The target is an S-adenosylmethionine decarboxylase proenzyme from the TACK group of archaea. The site is mostly the face of a β-sheet, where aromatic and aliphatic side chains mix with histidines and charged residues.

Target sequence: MAKMKVLGRHIIAELHGCDPGLLTDLDRAIEILREAVRVSGATYLGEFHRVFEPWGGFTAIVALAESHISIHTWPEYRYAALDIFTCGETADPWRAYEYIVDAYKPERVNVTEVKRGLVKIEELLKAR

The binder is a 64-residue miniprotein with three helices.

Starting sequence: SSEEELEEEYRRAFKEAFESFFDNYDAEAFAGAPGVDLGEAFAAALPFSSYMFDFSVRWRLENS

Here is the predicted structure of the unmutated complex.
């Protein structure tokens, strides 16, 4: 059997019933994401964001050595889409998930982990 | 060191990829335009995450 490698673990979470005040507070979101990185064991490399009118929802993303964590907020729906991608084996994306969900205190969450980039090792070595 | 230079290059490239996504994507889905429902909001977020993952993986393979 050829050796297979998973390039990334992707946690996809739907946070429903969040406080709109939190969903428009970009500075707080960046602080939450940075702490989530720390508790997950990932390596923080930077953050980027974009705010959308007229409702003040935003996309905030933190760059990791291991990929990224992003949150997209729609205060008009009291909803946030959370994505946690990690590569490698040292970061625990579920620790980041737990921290972020506790901070946003959604009324309901749907969450799934997807394994991404399942490849054979020899095919990966051919990439340019 | 070259490690610090590589991190700065990655950060810069990551920012460019992030901005480029919004240059080419329907910003109305992210802006909560009238008539956009929750399914459309979710559908807008998935392509973004796949795009940034693909960028991150490709960059690491090309620069490691």
């Amino acid at each position: 059997m050829a050796k297979m490698k998973v390039l990334g673990r992707h946690i996809i979470a739907e946070l429903h019933g969040c406080d709109p005040g939190l969903l428009t507070d970009l500075d707080r979101a960046i602080e939450i994401l940075r702490e989530a990185v720390r508790v997950s064991g990932a390596t923080y490399l930077g953050e980027f964001h974009r705010v959308f009118e007229p409702w003040g929802g935003f996309t905030a993303i933190v760059a990791l050595a291991e990929s990224h964590i992003s949150i997209h907020t729609w205060p008009e729906y009291r909803y946030a889409a959370l994505d946690i991608f990690t590569c490698g084996e040292t970061a625990d994306p579920w620790r980041a998930y737990e921290y972020i969900v506790d901070a946003y205190k959604p009324e309901r969450v749907n969450v799934t982990e997807v394994k991404r980039g399942l490849v054979k090792i020899e095919e990966l070595l051919k990439a340019r | 060191s070259s490690e610090e230079e590589l991190e700065e290059e990655y950060r810069r490239a990551f920012k460019e990829a992030f901005e480029s996504f919004f240059d080419n994507y329907d910003a109305e889905a992210f802006a909560g335009a009238p008539g956009v429902d929750l399914g459309e909001a979710f559908a807008a977020a998935l392509p973004f995450s796949s795009y940034m993952f693909d960028f991150s993986v490709r960059w690491r393979l090309e620069n490691s």

All structures here are computed, and each effect on binding is a model's judgment of the interface rather than a measurement. Every variant adds binder mutations to the baseline, the best design so far, and is compared with it.

## Variant 1: S50Q

S50, on the binder's third helix, only grazes target R116. What happens with the longer polar side chain of S50Q?

Prediction: The mutation is expected to help, and it joins the baseline. Q50 hydrogen bonds to target R116, although binder S49 stops packing against target D83. Glutamine probably spans a gap that serine cannot.

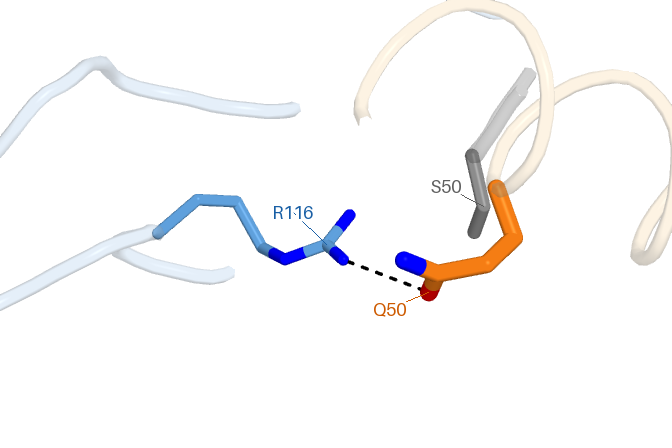
S50Q beside target R116, with the old side chain gray, the new one orange and target residues blue. In every panel, a dashed line is a polar contact in that particular model; the discussion ignores those that don't recur across predictions.

## Variant 2: A41E, L61D

On the same helix, A41 rests against target W74 and Y79, and L61 against target L124. How do two acidic replacements, A41E and L61D, fare?

Prediction: Expected affinity is about the same, so the baseline stays. E41 merely brushes target E14 and N110, and D61 has no lasting partner. Binder V36 and L38 also lose their contacts with target Y77 and Y79. The contacts do not explain why these losses cost so little.

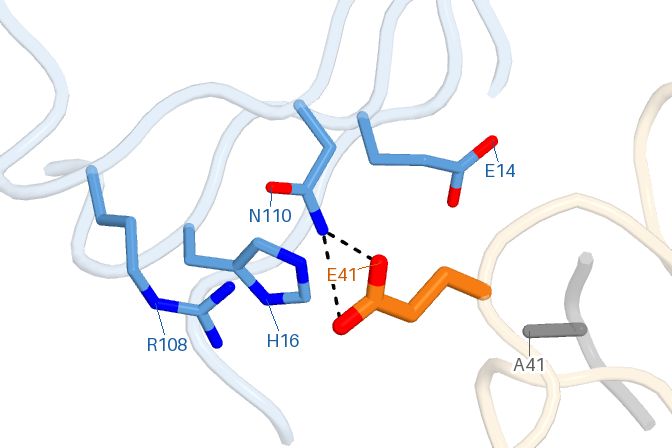
A41E near target E14, H16, R108 and N110, with the old binder laid onto the new pose.

## Variant 3: A41M, A45S, P47A

Binder A41 touches target W74 and Y79, A45 touches target H72, and P47 has no regular target contact. What comes of combining A41M, A45S and P47A?

Prediction: This variant is predicted to bind far more tightly, and all three mutations carry forward. M41 lies against target W74 and Y77, S45 stays on target H72, and binder S49 regains its packing with target D83. Methionine may fill the space among the rings, while removing a proline may let the third helix form more regularly. No single mutation can take the credit.

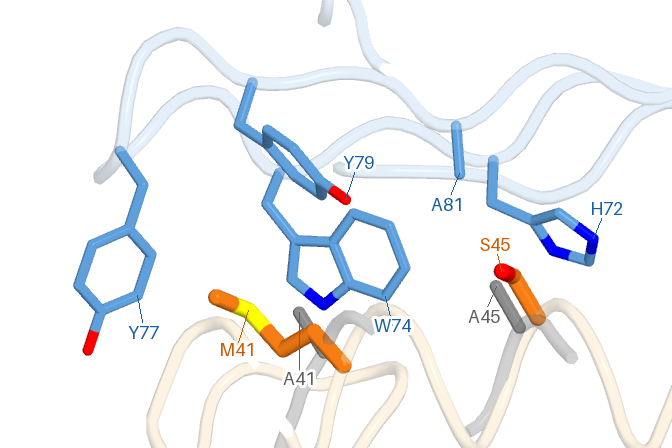
A41M and A45S with target H72, W74, Y77, Y79 and A81.

## Variant 4: E19K, F48W

E19, on the binder's first helix, has no consistent partner, while F48, on the third, sits against target T59, I61 and H72. What follows from reversing a charge with E19K and enlarging a ring with F48W?

Prediction: The pair is expected to hurt greatly and is dropped. The binder cannot be placed reliably, so its new contacts are unknown. Tryptophan may be too bulky for this spot, but the charge reversal could also contribute.

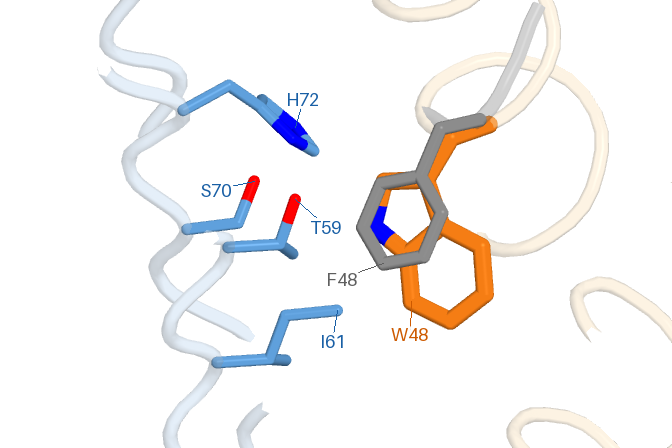
F48W with target T59, I61, S70 and H72.

## Variant 5: M41F

Binder M41 lies against target W74 and Y77. Does it matter if M41F offers those rings an aromatic neighbor?

Prediction: Modelled binding hardly changes, and methionine stays. F41 touches the same target residues, suggesting that a ring adds little to what a flexible hydrophobic chain supplies.

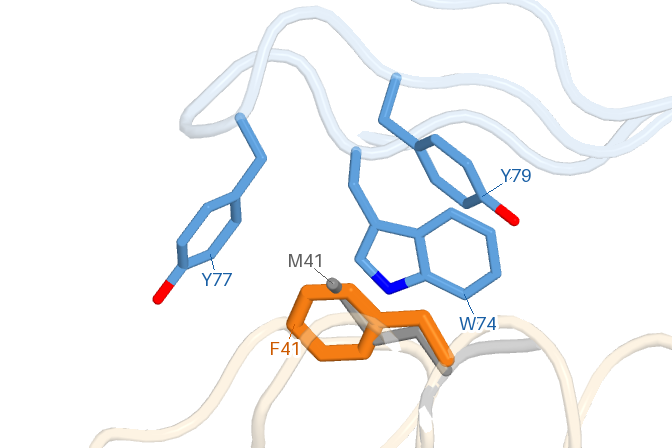
M41F with target W74, Y77 and Y79.

## Variant 6: E19Q, F53Y, L61H

F53, on the binder's third helix, leans on target F85 and R116, while binder E19 and L61 have no persistent target contacts in this baseline. What do E19Q, F53Y and L61H do together?

Prediction: They are predicted to destabilize the complex severely, and none is kept. No dependable bound arrangement emerges. The added hydroxyl at position 53 might be hard to accommodate, though the other mutations cannot be excluded as causes.

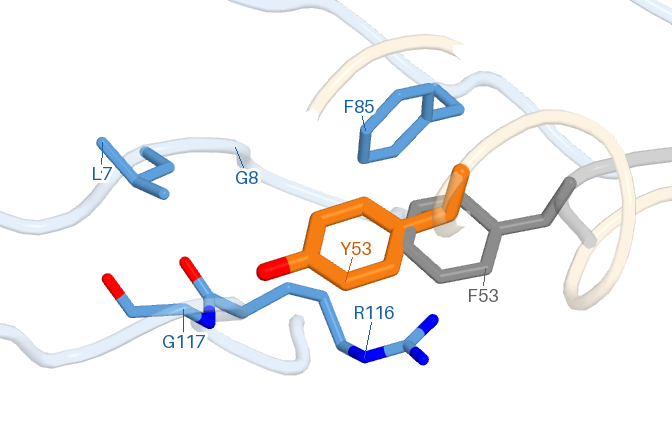
F53Y with target L7, G8, F85, R116 and G117.

## Variant 7: K15Q, M41L

K15, on the binder's first helix, lies along target F48, and M41 meets target W74 and Y77. How does the interface respond to K15Q and M41L?

Prediction: Computed affinity is essentially unchanged, so the baseline stands. Q15 still contacts target F48, and L41 touches target Y79 as well as W74 and Y77. The contact at position 15 may depend more on the side chain's carbons than on its charge.

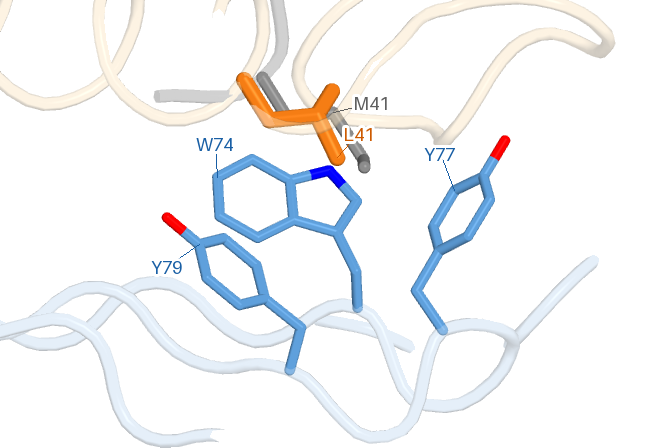
M41L with target W74, Y77 and Y79.

## Variant 8: M41N, R60A, L61A

Binder M41 contacts target W74 and Y77, R60 forms a salt bridge with target E66, and L61 has no stable partner. What is the effect of shortening all three through M41N, R60A and L61A?

Prediction: The variant is a comparable predicted binder and is not adopted. N41 retains only target W74, A60 scarcely reaches target E66, and A61 remains unengaged. The salt bridge may be worth little, as is common where water competes for the charges.

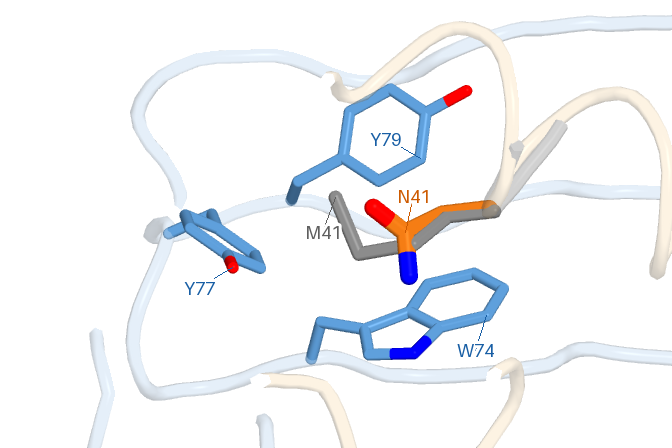
M41N with target W74, Y77 and Y79.

## Variant 9: M41L

What does M41L do alone, placing a branched side chain where methionine meets target W74 and Y77?

Prediction: No appreciable change in affinity is expected, and M41 remains. Leucine again adds target Y79 to those contacts, so touching more residues need not improve predicted binding.

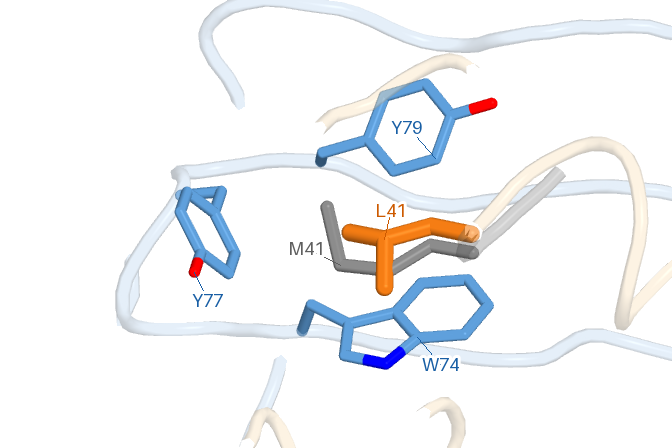
M41L beside the rings of target W74, Y77 and Y79.

## Variant 10: Y10L, F18L, M52R

On the binder's first helix, Y10 touches target L45, and F18 spans target F48, H49, T59 and I61. M52, on the third, also meets target I61. Where do Y10L, F18L and M52R lead?

Prediction: The result is a much poorer predicted binder, with no trustworthy placement on the target, and it is discarded. Losing two rings could leave gaps, and arginine would bring a charge onto a hydrophobic patch. These possible costs cannot be separated here.

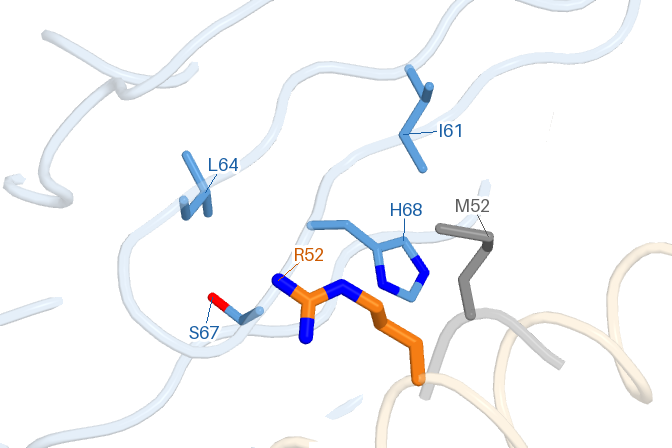
M52R near target I61, L64, S67 and H68, with the variant laid onto the earlier design's pose.

## Variant 11: F22Y, F53Q, L61F

Binder F22 nestles against target R50, F52 and T59, F53 meets target F85 and R116, and L61 lacks a regular contact. How do F22Y, F53Q and L61F play out?

Prediction: Binding is predicted to stay about level, leaving the baseline in place. Y22 keeps target R50 and F52 and hydrogen bonds to T59. Q53 touches target S67 and F85 and hydrogen bonds to H68 and the E66 backbone. F61 reaches target K120, while binder F30 loses a backbone hydrogen bond to target W74. Gains and losses may roughly cancel.

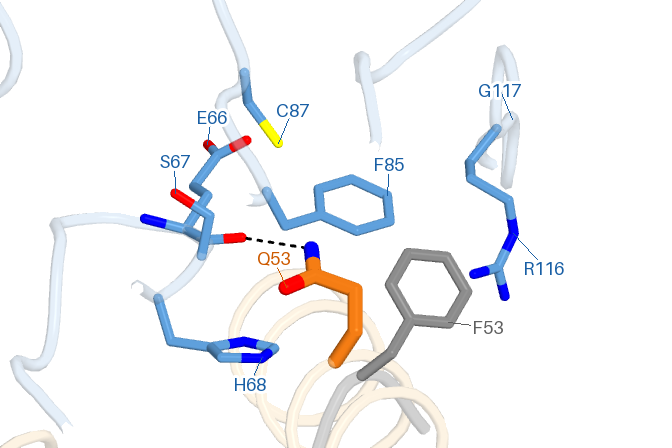
F53Q with target E66, S67, H68, F85, C87, R116 and G117.

## Variant 12: E16A

E16, on the binder's first helix, makes no sustained contact with the target. Does removing its charge with E16A make a difference?

Prediction: The mutation is expected to be neutral and is left out. A16 finds no partner either, which probably explains the result.

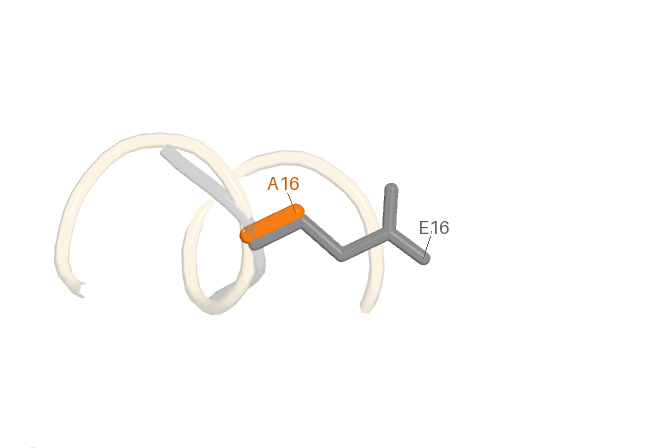
E16A, with no target residue close enough to be drawn.

## Variant 13: M41N, S45A, R60A

Binder M41 touches target W74 and Y77, S45 touches target H72, and R60 pairs with target E66. What should we expect from M41N, S45A and R60A?

Prediction: Modelled affinity is much as before, and the baseline holds. N41 keeps target W74, A45 keeps target H72, and A60 only skims target E66. Binder G32 gains a backbone hydrogen bond to target E76. Since M41 and S45 can be replaced together, P47A may account for much of the gain in variant 3, although it is not tested alone.

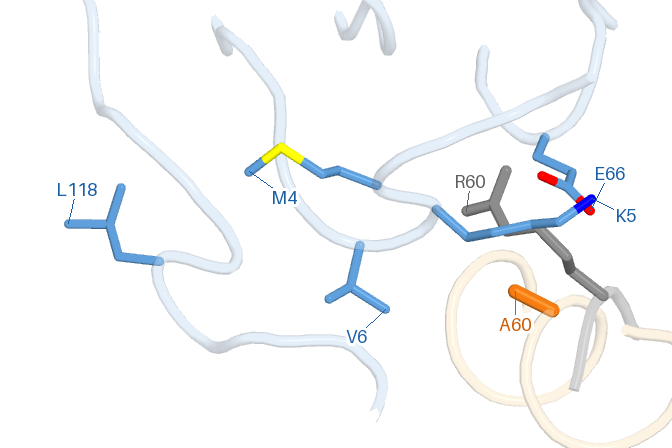
R60A with target M4, K5, V6, E66 and L118.

## Variant 14: A27E, A29V

On the binder's second helix, A27 lightly contacts target F52, and the A29 backbone hydrogen bonds to target W74. What do A27E and A29V bring?

Prediction: Together they are expected to enhance affinity, and both enter the baseline. E27 lies against target R50 and F52 and forms a salt bridge with R50, while V29 preserves the backbone bond. Charge pairing backed by packing is a plausible cause, but valine may contribute too.

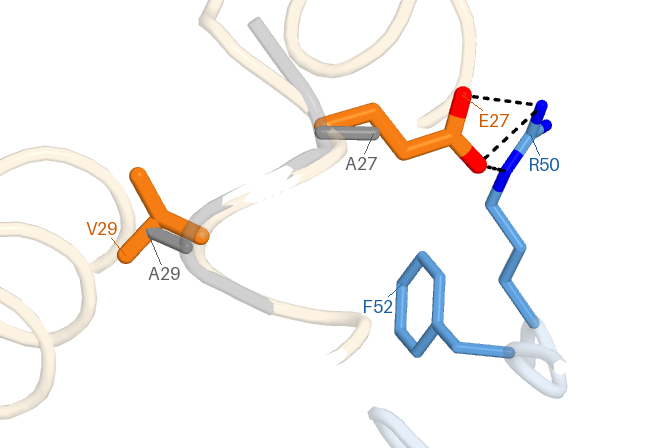
A27E and A29V with target R50 and F52.

## Variant 15: V29Y, F42L, F48L

Binder V29 bonds through its backbone to target W74, F42 covers target I12 and E14, and F48 contacts target T59, I61, S70 and H72. What results from V29Y, F42L and F48L?

Prediction: This variant is predicted to bind more weakly and is set aside. Y29 hardly meets target W74, L42 keeps only target E14, and L48 only target H72. Binder E27 and F30 lose packing with target R50 and W74, respectively, and binder V36 loses its backbone bond to target Y77. The leucines probably cover too little of the sheet, and tyrosine may displace the second helix.

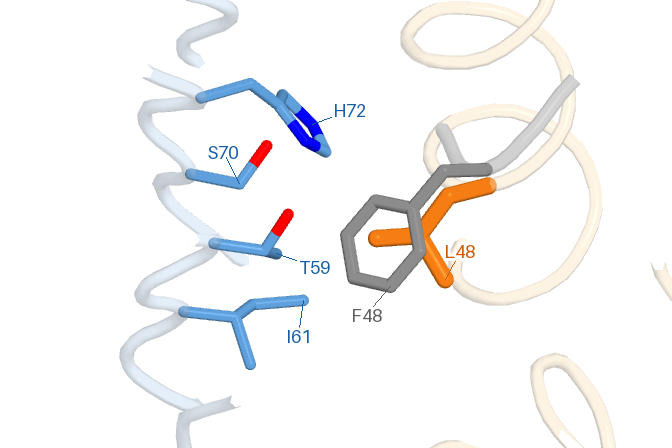
F48L with target T59, I61, S70 and H72.

## Variant 16: F22S

The ring of binder F22 sits against target R50, F52 and T59. What happens when F22S puts a small hydrogen-bonding side chain there?

Prediction: The mutation is expected to reduce affinity sharply, so F22 stays. S22 hydrogen bonds to target R50, but binder F18 loses its packing with that arginine, and binder E27 and A31 lose theirs with target F52. The ring appears to fill space and support neighboring contacts in a way that serine's hydrogen bonds cannot replace.

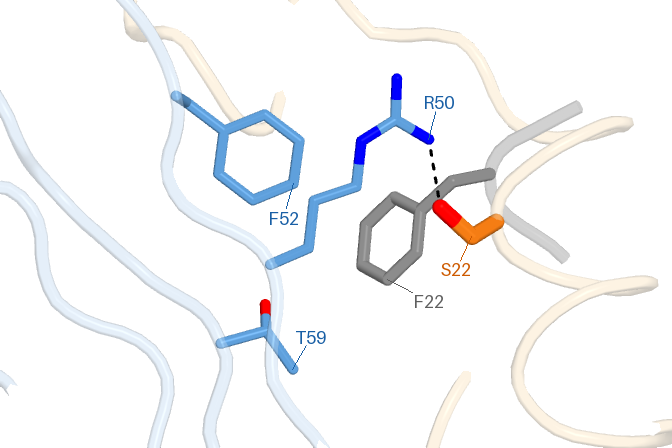
F22S with target R50, F52 and T59.

## The resulting design

Variant 14 is the best overall. It carries A27E, A29V, A41M, A45S, P47A and S50Q, and is a far better predicted binder than the start, with a confidently modelled interface.

Final sequence: SSEEELEEEYRRAFKEAFESFFDNYDEEVFAGAPGVDLGEMFAASLAFSQYMFDFSVRWRLENS

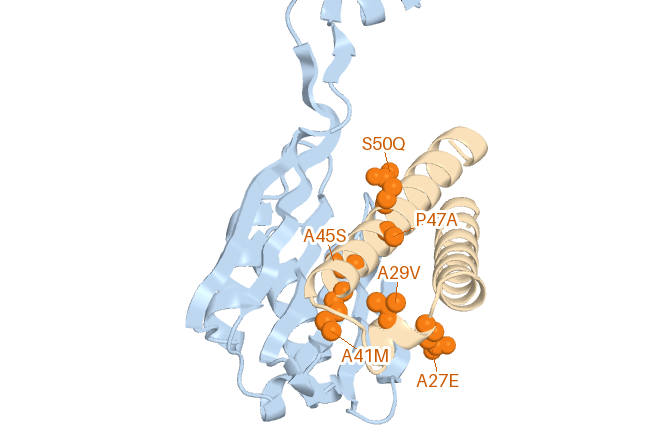
The whole final complex, with the target pale blue, the binder pale orange and side chains that differ from the start as orange spheres.

## What this target wants

The predictions favor broad aromatic coverage of the sheet. Binder F14, F18, F22, F30 and F48 cover the surface around target F48, F52, T59, I61 and H72, while binder F42 reaches target I12. The need for a large side chain is clearest at binder position 22, where tyrosine also appears acceptable. Support for the rings at 18, 42 and 48 comes from combined mutations, and for those at 14 and 30 from contacts alone.

Around this core, the predictions favor glutamine at binder position 50 facing target R116, and probably glutamate at 27 facing target R50 and alanine in place of proline at 47. Binder position 41 accepts varied side chains, and the charges at 15, 16 and 60 seem dispensable. The predictions argue against a small polar residue at binder position 22 and, less certainly, against resizing the ring at 48, shrinking those at 10, 18 and 42, or placing arginine at 52 or tyrosine at 53.